Engineer: This site on a bacterial DUF5615 domain-containing protein mixes greasy helical side chains with glutamates, so a binder has to cover nonpolar surface while accommodating the charges beside it.

The target is: MIKFLADENFNNQIVRGILRQNPDIDLVRVQDVNLSGFDDPTVLDWAAKQERIVLTHDVATMITFAYQRIQVGLSMPGLFEVSRRVPVGLAIEEIILIAECSLEGEWEGQVRFLPLR

The starting minibinder, 73 residues long, is: QLITKKEGGRIMLVLHPYWDNFSADTKIKIGRSIYKGLGLEKEKEKELMDEWEEKAKSPDFTYLDAARIIKKA

Analyst: Binder helix 1 lies against target I98, C101, L103 and L116, while helix 4 meets L90, E93, E94 and L97. Every structure and outcome here, however plausible, is computed rather than measured.

Engineer: Binder L13 rests against target I98 and C101, and binder Y63 hydrogen-bonds to E94 and touches L97. What does L13V/Y63I do?

Analyst: It scores far below the starting design, our running best, and has no reliable pose. Both side chains shrink and the hydroxyl goes, so either substitution could be responsible.

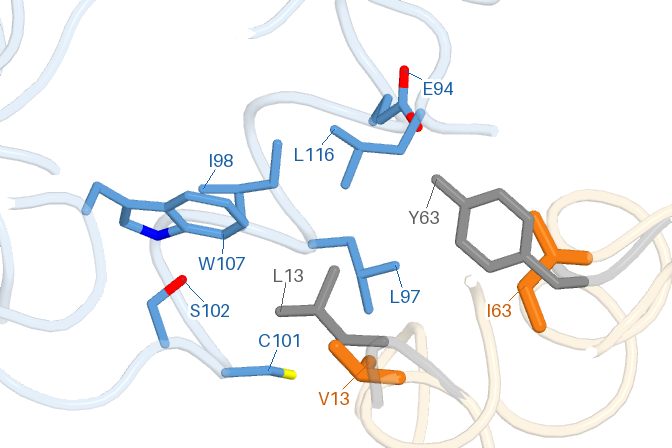
L13V/Y63I is overlaid on the earlier pose, with old side chains gray, new ones orange and target residues, including E94, I98 and C101, blue. Only one of the repeated predictions is pictured each time, with dashes for its possible hydrogen bonds; the discussion ignores those that don't recur across predictions.

Engineer: And Y63K alone, offering target E94 a positive charge in place of the hydroxyl?

Analyst: That is expected to hurt badly, and the binder's placement becomes uncertain. Lysine could pair with glutamate, but probably cannot replace the ring against L97.

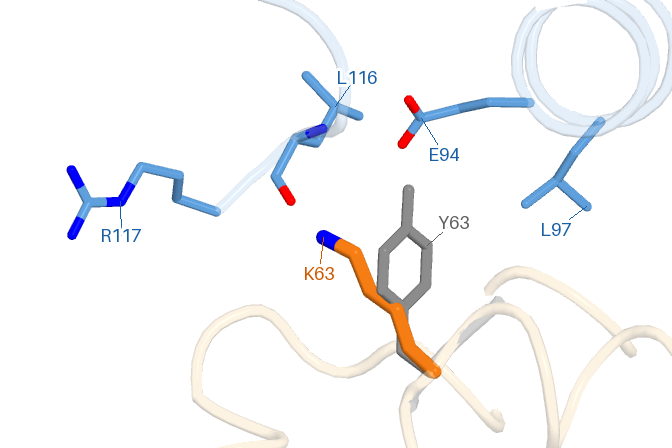
Y63K is superimposed on the earlier pose near target E94 and L97.

Engineer: L13I puts an isomer where leucine meets target I98 and C101. How does it fare?

Analyst: It scores far below the running best, with no dependable pose. Isoleucine branches closer to the backbone, which suggests that shape matters here as well as greasiness.

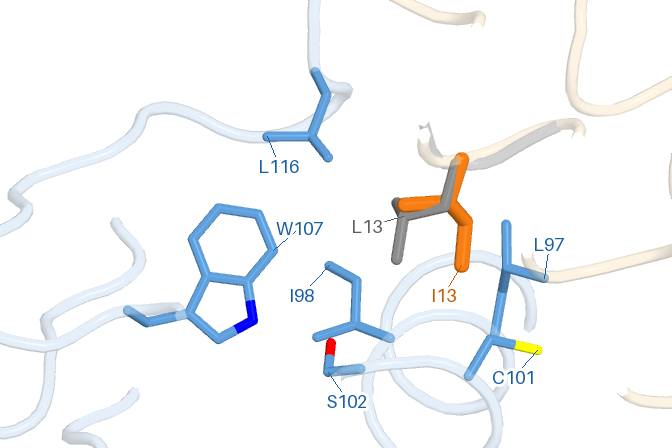
L13I is laid over the earlier pose beside target I98 and C101.

Engineer: Binder R10 lies along target C101 and L103 and forms a salt bridge with E106. What about R10G?

Analyst: It is expected to hurt greatly, and no clear arrangement emerges. Glycine offers neither packing nor charge, and may also loosen helix 1.

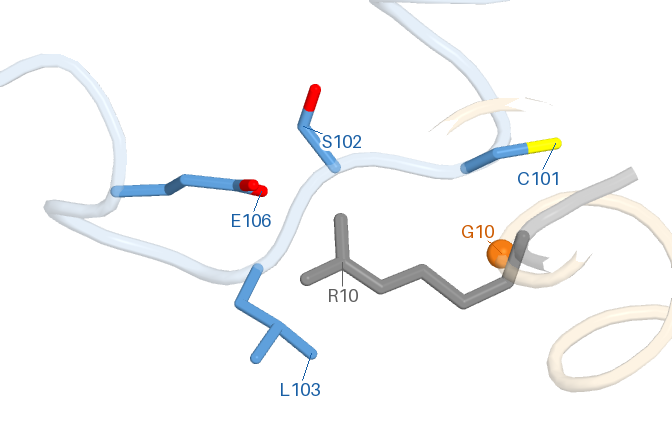
R10G is shown on the earlier pose with target C101, L103 and E106.

Engineer: P17K/A67L changes a binder proline in helix 1 that grazes target R117 and an alanine in helix 4 that contacts L97. What happens?

Analyst: The variant scores below the running best and cannot be placed reliably. Leucine might crowd L97, or losing proline might reshape helix 1; the pair leaves that open.

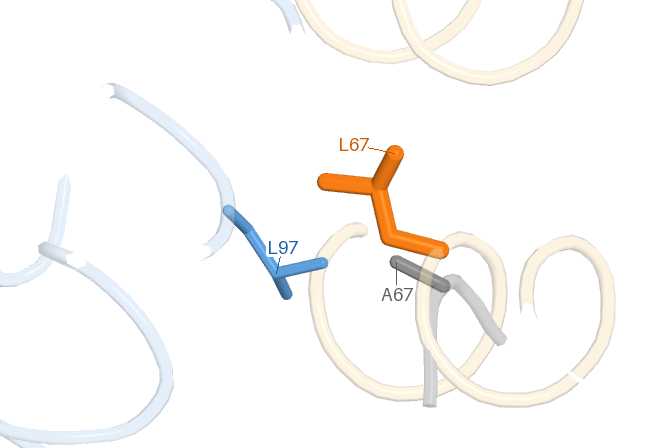
A67L appears beside target L97.

Engineer: What does R10A do, leaving a methyl where arginine reaches target L103 and E106?

Analyst: It scores far below the running best, without a trustworthy pose. Alanine suits helices, so lost arginine contacts look a likelier cause than flexibility alone.

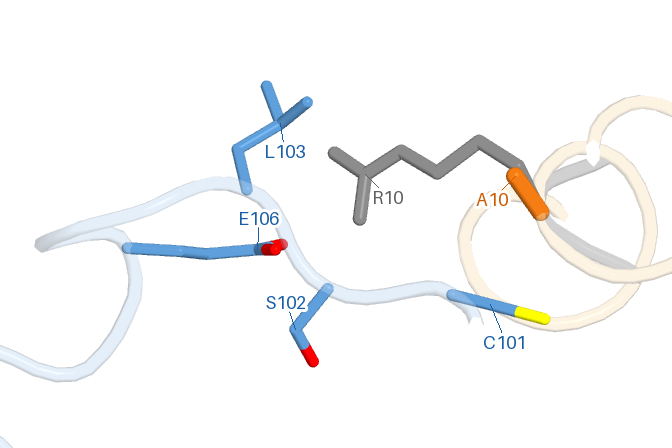
R10A is overlaid on the earlier pose near target L103 and E106.

Engineer: R10K keeps a positive charge at the position that pairs with target E106. What follows?

Analyst: It is still expected to hurt severely, and the pose is unresolved. Charge alone seems insufficient; arginine's reach and flat, hydrogen-bonding guanidinium group may both matter.

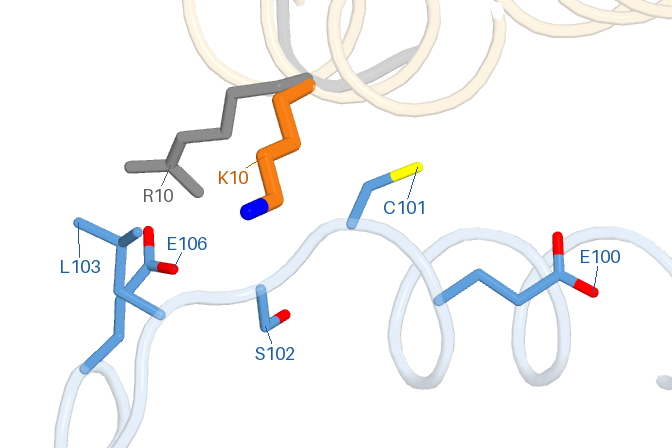
R10K is set on the earlier pose with target C101, L103 and E106.

Engineer: Binder G9 only brushes target L97 and C101. What about G9K/Y63A, which also replaces the tyrosine bonded to E94?

Analyst: That scores below the running best. K9 contacts L97 and C101 and pairs with E100, while A63 holds no lasting contact. Binder D20 and P59 gain interactions with target R117, binder L64 trades L90 for L116, and L13 loses I98. The gains may partly offset losing tyrosine, though neither substitution is isolated.

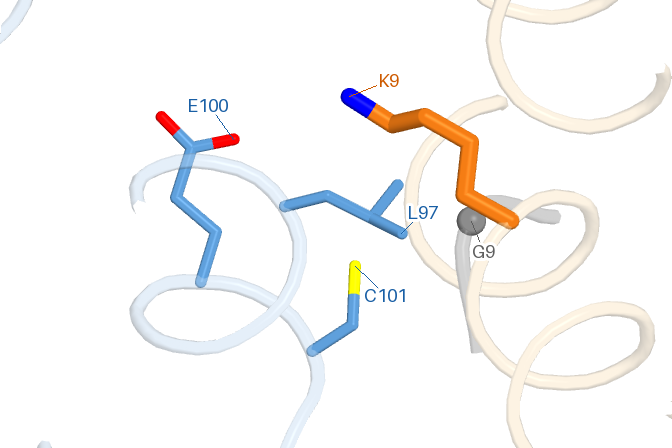
G9K appears with target L97, E100 and C101.

Engineer: L13N/P17S puts polar groups where the binder meets target I98 and C101 and skims R117. What is the result?

Analyst: It scores far below the running best, and no pose is convincing. An amide probably suits that nonpolar patch poorly, though serine may contribute.

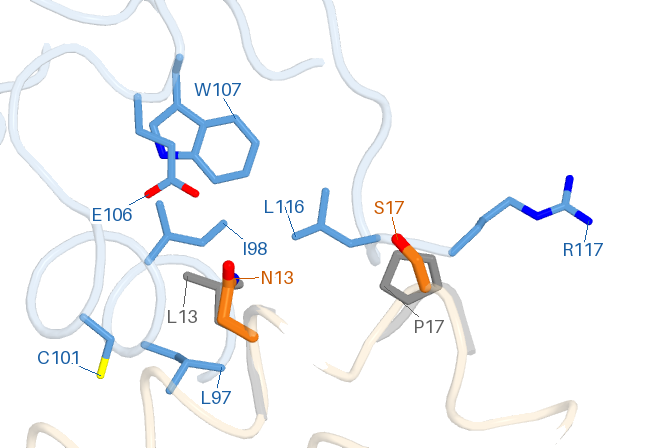
L13N/P17S is laid onto the earlier pose near target I98, C101 and R117.

Engineer: Binder L64, in helix 4, nestles against target L90, E94 and L97. How does L64K do?

Analyst: It is expected to hurt a great deal, leaving the placement in doubt. Despite the nearby glutamate, putting a charge between leucines is probably costly.

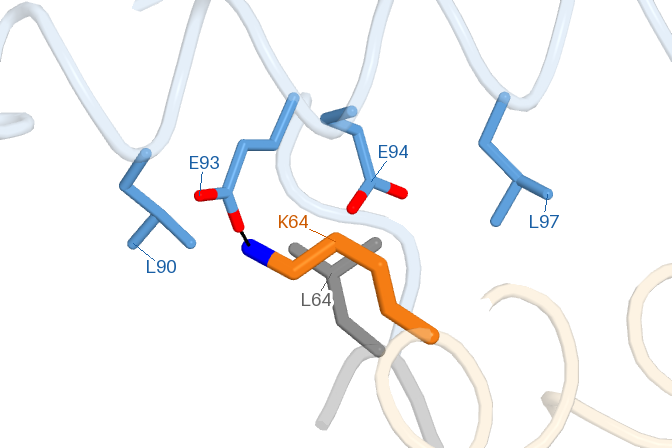
L64K is shown with target L90, E93, E94 and L97.

Engineer: Binder H16 hydrogen-bonds to target R112 and leans on L116, while G9 skims L97 and C101. What about G9Y/H16S?

Analyst: It scores about level with the running best and is not kept. Y9 contacts C101, while S16 only grazes L116 and R117. Binder L13 gains L97 and Y63 settles against E94, but A67 loses L97. A gain at position 9 might cancel a loss at 16, or both could be neutral.

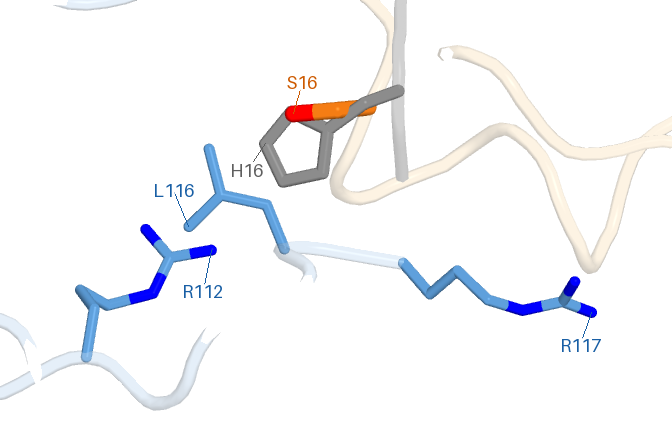
H16S appears near target R112, L116 and R117.

Engineer: N21S/S58N changes binder residues in helix 1 and a loop, neither in lasting contact with the target. How does it compare?

Analyst: It scores above the starting design and becomes the running best, so both substitutions carry forward. Neither new residue steadily touches the target, although binder Y63 gains a hydrogen bond to the backbone of target L116. The effect may be indirect, and neither substitution can be credited alone.

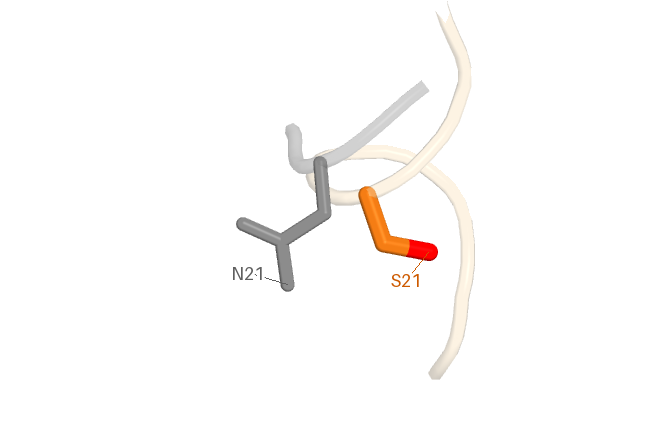
N21S is shown with no target residue close enough to draw.

Engineer: Binder Y63 now bonds to target E94 and L116 and rests on L97, while P17 brushes R117. What does P17R/Y63A do?

Analyst: It is expected to hurt heavily, with no reliable placement. Losing the tyrosine's interactions is a plausible cause, and the new arginine may also repel R117.

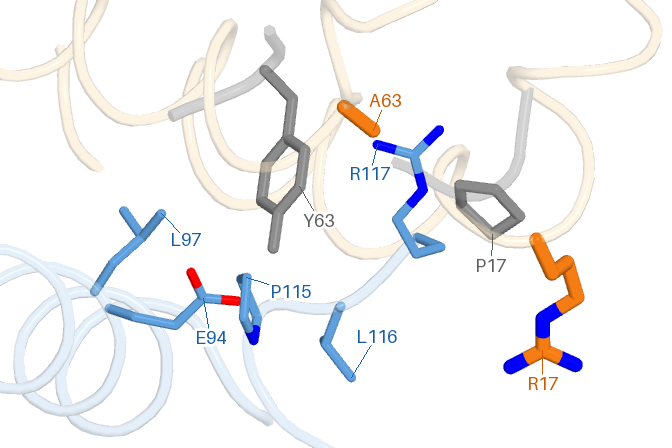
P17R/Y63A appears with target E94, L97, L116 and R117.

Engineer: Binder L13 now contacts target I98, C101 and S102. What about L13M?

Analyst: That scores far below the running best, and its pose is uncertain. Methionine is nonpolar but longer and unbranched. Together with isoleucine, it suggests a close fit to leucine's shape.

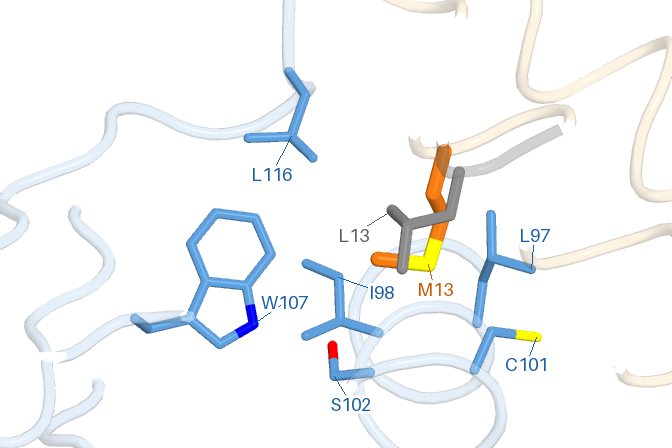
L13M is shown beside target I98, C101 and S102.

Engineer: S33E adds a negative charge in binder helix 2, where serine has no sustained target contact. What happens?

Analyst: It is expected to hurt. E33 makes no sustained contact either, and binder L13 gains target L97. The contacts do not explain the decline.

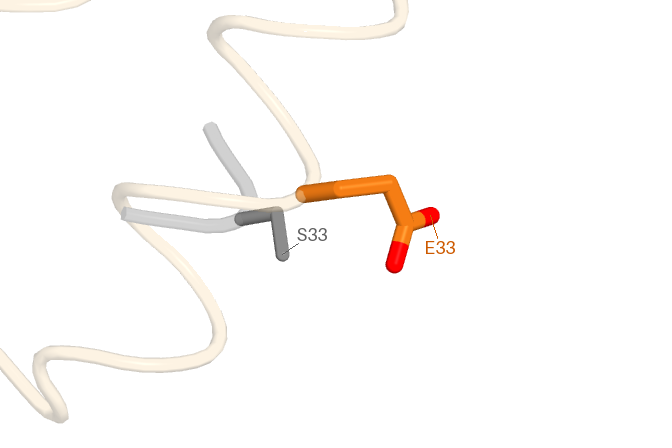
S33E is shown without any target residue near enough to include.

Engineer: G9L places leucine where the binder's glycine just brushes target L97 and C101. How does it fare?

Analyst: It scores far above the running best and replaces it. L9 sits against both residues, probably covering nonpolar surface that glycine leaves open, and it may steady helix 1. Binder D20 also gains a salt bridge to target R117, while Y63 loses its hydrogen bond to the L116 backbone.

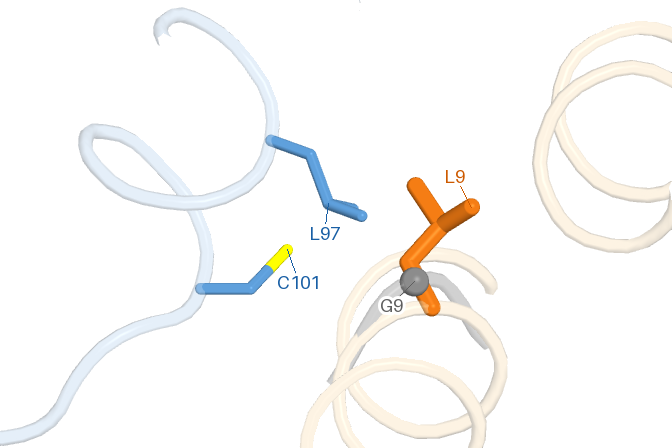
G9L appears with target L97 and C101.

Engineer: Binder Y63 still bonds to target E94 and lies against L97 and L116. What does Y63L do?

Analyst: It is expected to hurt greatly. L63 scarcely reaches L97 and cannot bond to E94, suggesting that a nonpolar side chain is insufficient without tyrosine's reach or hydroxyl.

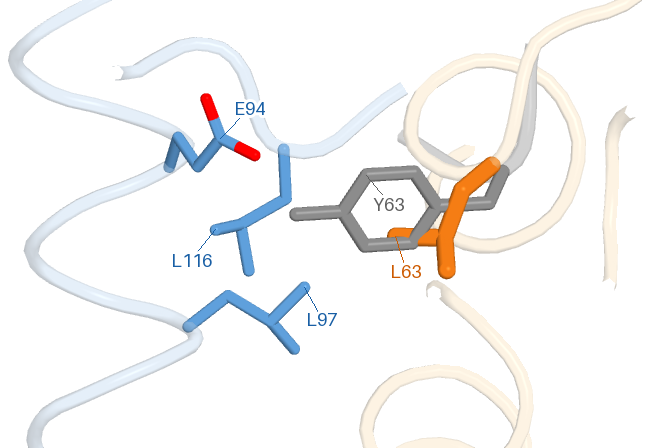
Y63L is shown near target E94, L97 and L116.

Engineer: Which design is best overall?

Analyst: The one carrying G9L/N21S/S58N, which scores far above the start and has a confidently predicted interface.

Its sequence is: QLITKKEGLRIMLVLHPYWDSFSADTKIKIGRSIYKGLGLEKEKEKELMDEWEEKAKNPDFTYLDAARIIKKA

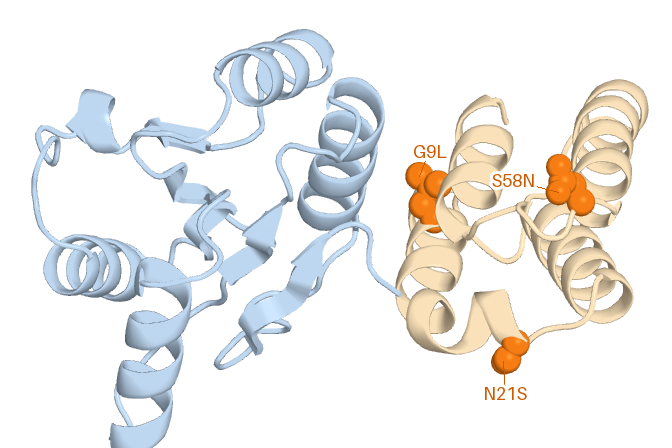
The final complex shows the target in pale blue and the binder in pale orange, with the G9L/N21S/S58N side chains as orange spheres.

Engineer: What does this target want from a binder?

Analyst: The predictions favor closely fitted nonpolar side chains bordered by polar partners. On binder helix 1, that means leucine at 9 over target L97 and C101, leucine at 13 against I98 and C101, and arginine at 10 lying along L103 and pairing with E106. On helix 4, they favor tyrosine at 63, bonding to target E94 while covering L97 and L116, and leucine at 64 against L90 and E94.

Binder K6, H16, D20 and R68 add modelled polar contacts to target E100, R112, R117 and E93 respectively, though no variant isolates their value. The predictions argue against shortening R10 even with its charge kept, reshaping L13 even conservatively, replacing Y63 with leucine or lysine, and putting lysine at 64.